# Mutating a minibinder against a Bacteroidales hydrolase family protein

The target is a gamma-glutamyl-gamma-aminobutyrate hydrolase family protein from Bacteroidales.

Target sequence: MIGGADIHPSYYNEEPIEQLGEVDSLRDVYDIALIRLAAQRNIPMLGICRGEQLINVAFGGTLYQDIPAQHPDTTVRHNQEEPSSVPTHTVHLLQGSAIAQITGQTELFTNTHHHQAVKQAAPGFRITAWTADSIPEAIENINGKPIWGVQFHPEALTMAGDSISARFFHFLVDKAAVSRRGK

Starting binder: MVSRRELRRIERRILRFLDEEAEEIEELGREYAEERGLSEEEKREIIERFKAIAEEHKQEVRQIFGQLYKFA

Predicted complex (target, then binder):
Amino acid sequence: MIGGADIHPSYYNEEPIEQLGEVDSLRDVYDIALIRLAAQRNIPMLGICRGEQLINVAFGGTLYQDIPAQHPDTTVRHNQEEPSSVPTHTVHLLQGSAIAQITGQTELFTNTHHHQAVKQAAPGFRITAWTADSIPEAIENINGKPIWGVQFHPEALTMAGDSISARFFHFLVDKAAVSRRGK
Amino acid sequence: MVSRRELRRIERRILRFLDEEAEEIEELGREYAEERGLSEEEKREIIERFKAIAEEHKQEVRQIFGQLYKFA
Repeated sequence: MIGGADIHPSYYNEEPIEQLGEVDSLRDVYDIALIRLAAQRNIPMLGICRGEQLINVAFGGTLYQDIPAQHPDTTVRHNQEEPSSVPTHTVHLLQGSAIAQITGQTELFTNTHHHQAVKQAAPGFRITAWTADSIPEAIENINGKPIWGVQFHPEALTMAGDSISARFFHFLVDKAAVSRRGK
Repeated sequence: MVSRRELRRIERRILRFLDEEAEEIEELGREYAEERGLSEEEKREIIERFKAIAEEHKQEVRQIFGQLYKFA
């Protein structure tokens, strides 16, 4: 997850800028296909970091290719030097969103390990969390599909013992239990 | 509240889904390689990479469920 390859801008109809990092073309092909197949089957899906960005792109959204180059007026860090177990920045949550309901919070203190981010949400999705400099940190489907994404790494915070971050995985499991039972 | 038994059932379903989709995506990859006229070596390299990606996804699922069992 940390230091994962960038997504090539051709997937969102842009020309690469100089600051675009390394791209793993075969991983992008595989993961976009997997996302689309899972969505066709209505399988609950949580994208984490690169996974959130892939979901957005797979459904027609766009990314910042490099936050410093394309959103330079910011004092908020988006790529911390501290371990992923250490939260370093504040994320503000949209009232009524899935992420606000899952956490029971209006703000989260999260880790951050990215230089790309969601720019324009895909059709059928909405942005549900932001940093103070307005960089998106969460998306969710608004058409009843069980698809969510977060830019930070709740799995690393969960491994460090953060119970609020663990709720993301319990939520996904609960959705999978209901969906797969078909009842 | 999800029981430990239900967690194991869900984990098995997810791992099975990943194996099924991995096979489907490999077939799409073979079809793509044939349409592009790639060499047999290039086809093999693509399929080997896809198999590795599928294993990485399964490892991630197992790691997450390992943590969930601690909270069950």

All structures and binding effects described here are predicted by computer, and none is measured in a laboratory.

1. Q: In the binder, Val2 rests on target Val173, Ile10 grazes it, and Gln63 has no lasting contact. What do Val2Pro, Ile10Val and Gln63Phe do? A: The modelled interaction gets stronger, making this the best design so far. Pro2 and Val10 meet target Val173, Pro2 adds target His170, and Phe63 reaches target Met159. Added nonpolar contact probably helps, though no mutation can be credited alone.

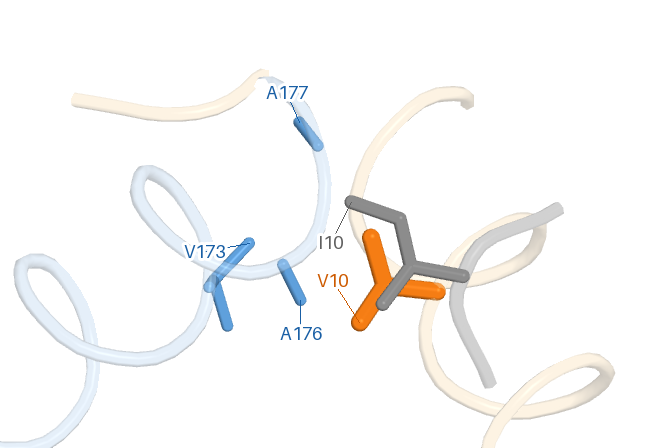
Ile10Val near target Val173, Ala176 and Ala177, with the old side chain gray, the new one orange and target residues blue. In every panel, a dashed line is a polar contact in that particular model; the text counts only contacts that most of the models share.

2. Q: What follows from Leu7Tyr, Ile53Asn and Leu68Ile, whose old side chains touch target Val173, Arg27 and Tyr30, and Phe169, respectively? A: The modelled interaction holds steady, and the variant is set aside. Tyr7 hydrogen-bonds to target His170 and Ile68 adds target Glu155 and Thr158, but binder Phe71 loses contacts, perhaps offsetting the gains.

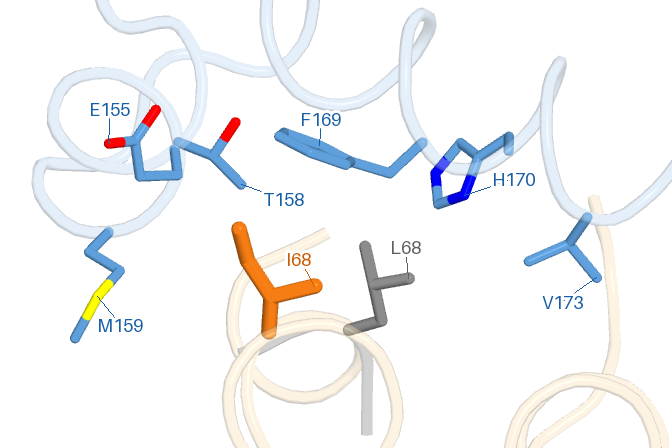
Leu68Ile among target Glu155, Thr158 and Phe169.

3. Q: Binder Phe50 lies against target Leu26 and Tyr30, while Phe63 and Gln67 share target Met159. How do Phe50Tyr, Phe63Leu and Gln67Met fare? A: Predicted binding is about the same, so none is kept. Tyr50 preserves its contacts, Met67 spreads across target Glu155, Thr158, Met159 and Phe169, and Leu63 loses touch. Gain and loss may cancel.

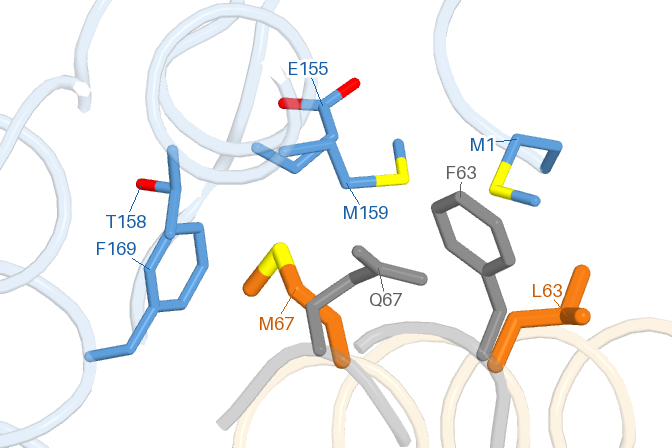
Gln67Met and Phe63Leu near target Thr158, Met159 and Phe169.

4. Q: Suppose Gln67Met comes with Glu6Thr and Glu60Arg instead. Binder Glu6 has no stable partner, while Glu60 touches target Ile2 and pairs with target Arg27. What happens? A: A stronger modelled interaction makes this the best design so far. Met67 again covers the patch around target Met159 and Phe169. Its flexible, nonpolar chain plausibly outweighs placing Arg60 beside another positive charge.

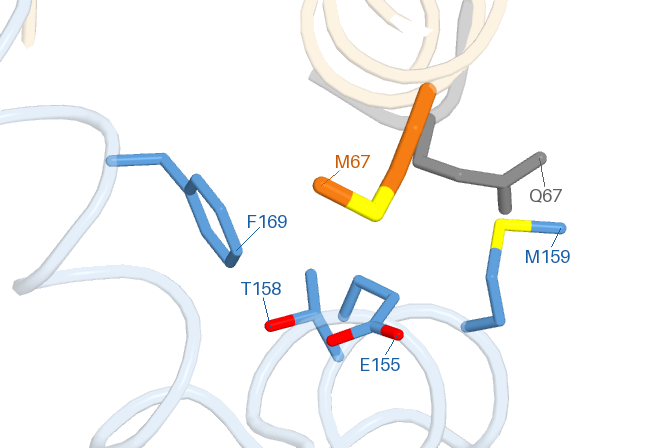
Gln67Met beside target Glu155, Thr158, Met159 and Phe169.

5. Q: Binder Glu20 skims target Arg41, Phe65 meets target Val173, and Phe71 meets target Thr158. What about Glu20Gln, Phe65Ala and Phe71His? A: Little changes in the modelled interaction, and the variant is dropped. Gln20 and Ala65 make no lasting contact, while His71 touches target Thr158 and Met159. The binder's Phe65 ring seems dispensable here.

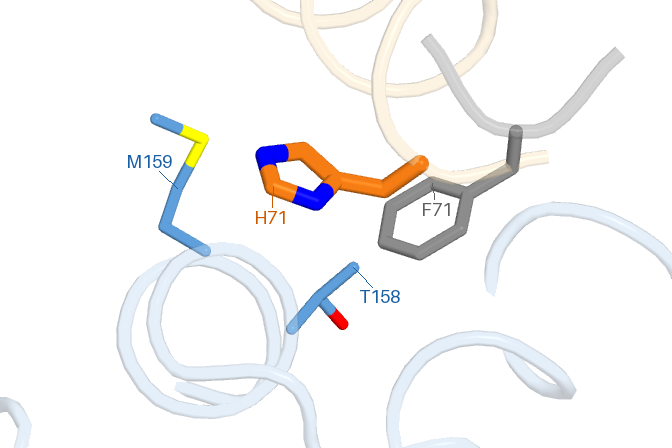
Phe71His beside target Thr158 and Met159.

6. Q: What do Glu20Leu, Glu24Lys and Leu68Phe do, given that Glu20 brushes target Arg41, Glu24 rests on target Leu37, and Leu68 on target Phe169? A: They weaken the modelled interaction and are discarded. Phe68 adds target His170 and Val173, but Lys24 sits near target Arg41. Charge repulsion or crowding by the larger ring could be responsible.

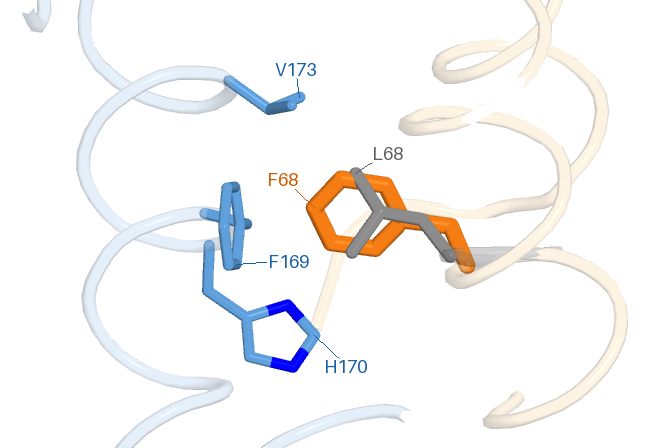
Leu68Phe near target Phe169, His170 and Val173.

7. Q: Binder Met1 touches target His170, Arg13 hydrogen-bonds to the backbone of target Ala176, and Met67 covers its patch. How do Met1Gln, Arg13Gln and Met67Lys compare? A: The modelled interaction gets weaker, so the old residues stay. Gln13 trades the hydrogen bond for contact with target Arg180, and Lys67 retains only target Met159. A charge probably suits that largely nonpolar patch poorly.

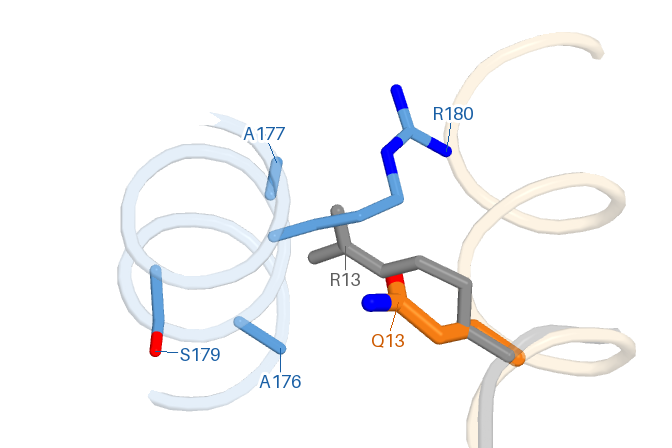
Arg13Gln near target Ala176 and Arg180.

8. Q: What comes of Phe50Met, Met67Trp and Lys70Phe, which replace the ring on target Leu26 and Tyr30, the methionine on target Met159, and a lysine just reaching that residue? A: The result is a weaker modelled interaction, and nothing carries forward. Met50 keeps both partners, Trp67 loses target Glu155, and binder Ile64 and Phe71 shed contacts. Bulky tryptophan may displace its neighbors.

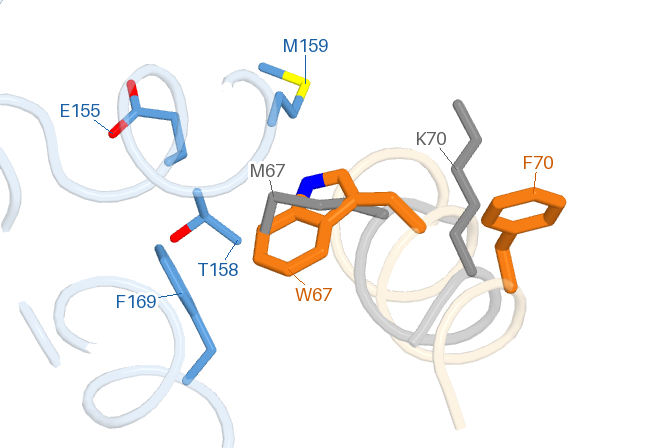
Met67Trp and Lys70Phe near target Glu155, Met159 and Phe169.

9. Q: Binder Met1 contacts target His170, Ala22 grazes target Tyr30, and Glu24 lies on target Leu37. Do Met1Leu, Ala22Phe and Glu24Arg change anything? A: The modelled interaction stays level, and they are not adopted. Leu1 and Arg24 keep the same partners, and Phe22 settles against target Tyr30. The contacts do not explain why this brings no gain.

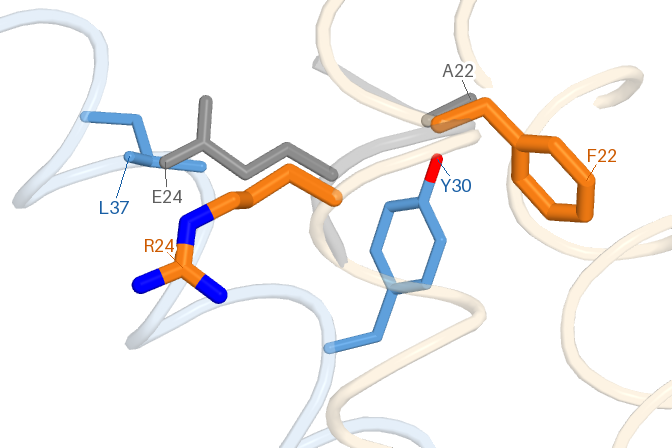
Glu24Arg and Ala22Phe beside target Tyr30 and Leu37.

10. Q: Binder Leu18 touches target Leu34, Arg49 forms a salt bridge with target Asp24, and Ile53 meets target Arg27 and Tyr30. What about Leu18Met, Arg49Met and Ile53Val? A: This variant weakens the modelled interaction and is dropped. Nonpolar contacts at these positions persist, but Met49 cannot form the salt bridge and binder His57 leaves target Leu34. Either loss could matter.

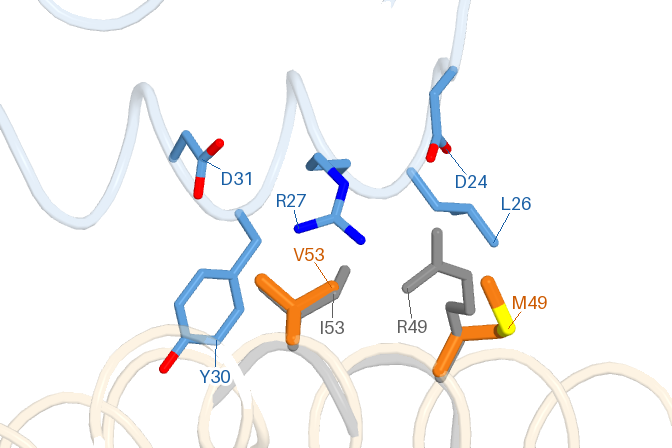
Ile53Val and Arg49Met near target Asp24, Leu26, Arg27 and Tyr30.

11. Q: How do Arg49Leu, Phe50Trp and Ile64Val fare, where Arg49 pairs with target Asp24, Phe50 covers target Leu26 and Tyr30, and Ile64 touches target Glu155 and Phe169? A: The modelled interaction weakens, and none is retained. Trp50 hydrogen-bonds to the backbone of target Leu26, but the salt bridge disappears and Val64 loses target Glu155. The new bond apparently fails to compensate.

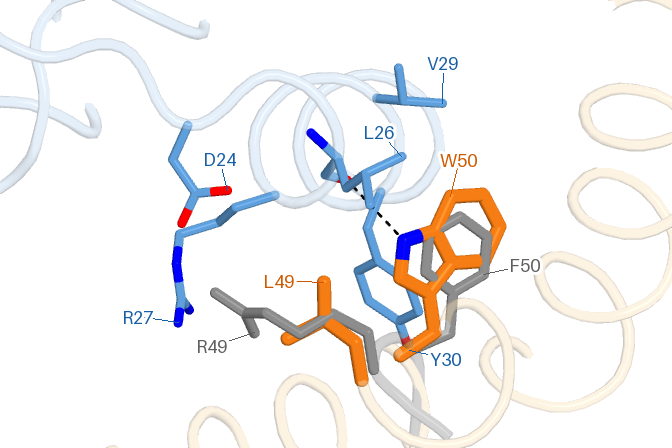
Phe50Trp and Arg49Leu near target Asp24, Leu26, Val29 and Tyr30.

12. Q: Binder Ala54 just reaches target Tyr30, Met67 occupies its patch, and Lys70 skims target Met159. What follows Ala54Ile, Met67Tyr and Lys70Ile? A: A weaker modelled interaction rules the variant out. Ile54 meets target Tyr30 and Tyr67 hydrogen-bonds to the backbone of target Thr158. However, binder positions 64 and 67 both lose target Glu155 and Phe169, which is the likely cost.

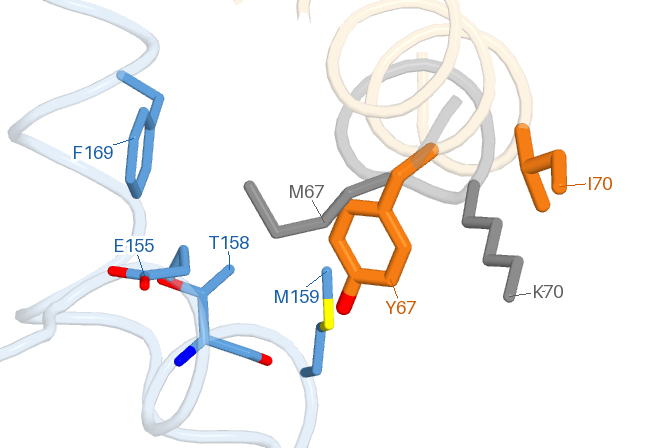
Met67Tyr and Lys70Ile near target Thr158, Met159 and Phe169.

13. Q: Binder Met1 touches target His170, Phe17 nestles among target Leu34, Ala38 and Ile43, and Phe50 covers target Leu26 and Tyr30. What do Met1Gln, Phe17Met and Phe50Gly do? A: The modelled interaction gets weaker, and they are left behind. Met17 keeps only target Ile43, and Gly50 hardly reaches target Tyr30. Removing both rings probably uncovers hydrophobic surface.

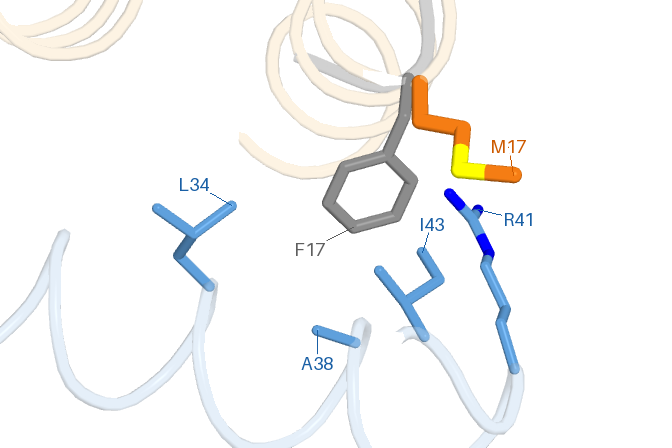
Phe17Met among target Leu34, Ala38 and Ile43.

14. Q: Binder Glu20 brushes target Arg41, Glu21 forms a salt bridge with it, and Phe63 now only skims target Glu155 and Met159. What about Glu20Lys, Glu21Gln and Phe63Met? A: The modelled interaction is essentially unchanged, so the best design so far stands. Gln21 still lies against target Leu34, Leu37 and Arg41, suggesting that close contact can substitute for the charge pair.

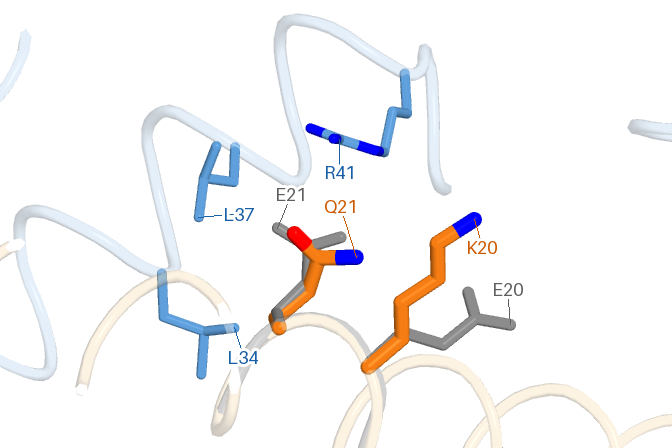
Glu21Gln and Glu20Lys near target Leu34, Leu37 and Arg41.

15. Q: Binder Ala22 grazes target Tyr30, Leu28 has no regular partner, and Phe71 rests on target Thr158. How do Ala22Gln, Leu28Val and Phe71Gln compare? A: They strengthen the modelled interaction, giving a new best design so far. Gln22 hydrogen-bonds to target Tyr30, Val28 meets target Ala33, and binder Tyr32 gains target Leu26 and Val29. Gln71 makes only glancing contacts, so a better seated first helix is the likelier cause.

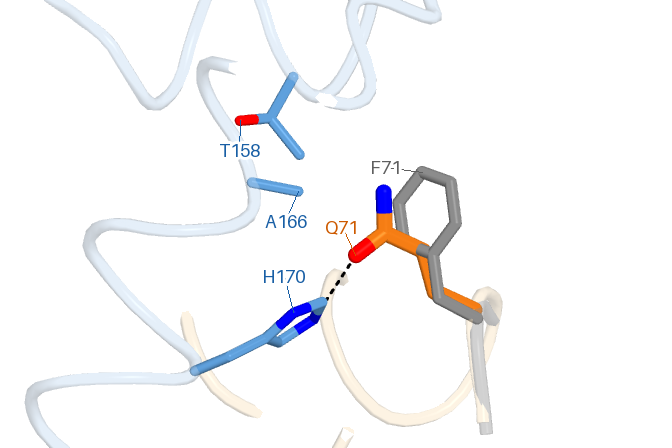
Phe71Gln near target Thr158, Ala166 and His170.

16. Q: Binder Ile25 sits among target Tyr30, Ala33, Leu34 and Leu37, Ile53 meets target Arg27 and Tyr30, and Met67 spans target Thr158, Met159 and Phe169. What follows Ile25Gly, Ile53Met and Met67Glu? A: The modelled interaction gets far weaker, and the variant is discarded. Met53 adds target Leu26, but Gly25 loses every partner, Glu67 keeps only target Met159, and binder Gln22 loses its hydrogen bond. A cavity, a loosened helix and a misplaced charge may all contribute.

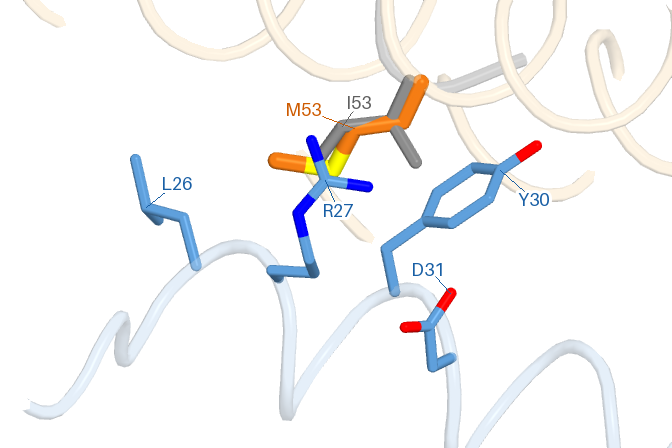
Ile53Met near target Leu26, Arg27 and Tyr30.

17. Q: Binder Gly37 lies in a loop off the interface, Glu56 pairs with target Arg27, and Met67 covers its patch. What do Gly37Pro, Glu56Ile and Met67Phe do? A: They leave the modelled interaction much as it is and are not kept. Ile56 gives up the salt bridge, while Phe67 contacts target Glu155, Thr158, Met159 and Phe169. Phenylalanine seems a workable alternative there.

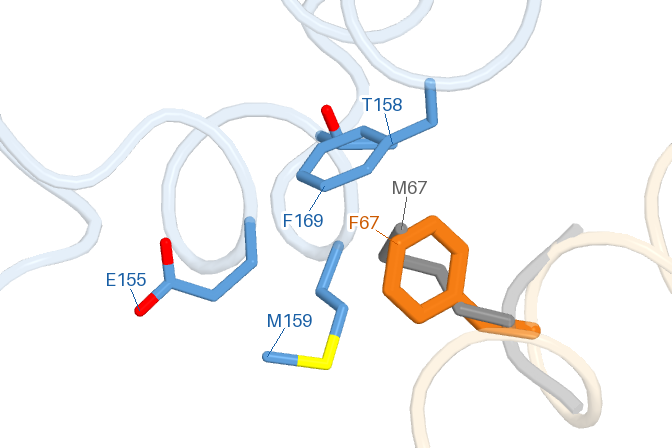
Met67Phe beside target Glu155, Thr158, Met159 and Phe169.

18. Q: Binder Thr6 skims target Val173 and Ala177, Val28 touches target Ala33, and Ile46 touches target Leu26. What about Thr6Asn, Val28Ile and Ile46Leu? A: The modelled interaction stays about the same, and the variant is set aside. Each replacement keeps the same partners, probably because the chemistry changes little.

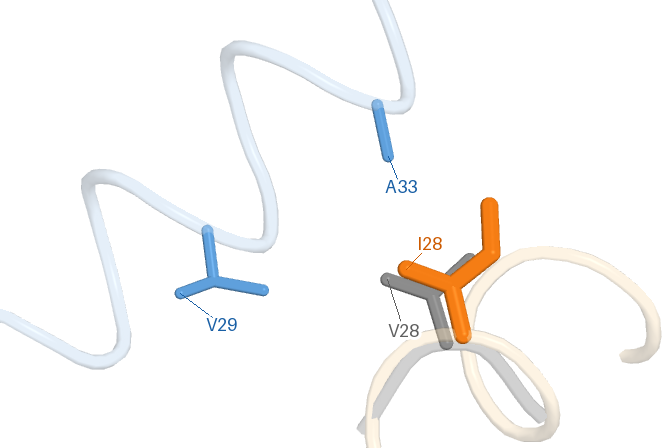
Val28Ile beside target Val29 and Ala33.

The best design overall is variant 15, which also carries the mutations of variants 1 and 4. Its modelled interaction is far stronger than the starting binder's, and its interface is predicted with confidence.

Final binder: MPSRRTLRRVERRILRFLDEEQEEIEEVGREYAEERGLSEEEKREIIERFKAIAEEHKQRVRFIFGMLYKQA

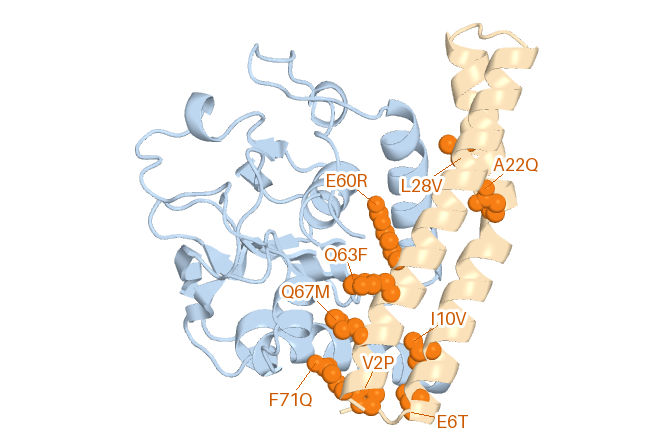
The final complex, with the target pale blue, the binder pale orange and side chains that differ from the start as orange spheres.

Because mutations come in groups, the preferences at each position are inferences. The predictions favor hydrophobic cover along the target helix from Leu26 to Ala38, supplied by binder Phe17, Ile25 and a phenylalanine or tyrosine at 50. Around that core, they favor a hydrogen-bonding glutamine at binder position 22, valine or isoleucine at 28, and Arg49 facing target Asp24. Near target Met159 and Phe169, they favor methionine or phenylalanine at binder position 67, supported by Ile64. Compact Pro2 and Val10 in the binder suit target Val173.

The predictions disfavor variants with glycine at binder position 25 or 50, methionine at 17, or methionine or tryptophan at 50. The same holds for variants that remove Arg49 or put a charge, tryptophan or tyrosine at 67. Above all, they favor keeping the target's hydrophobic patches covered, even when a mutation offers a new hydrogen bond in exchange.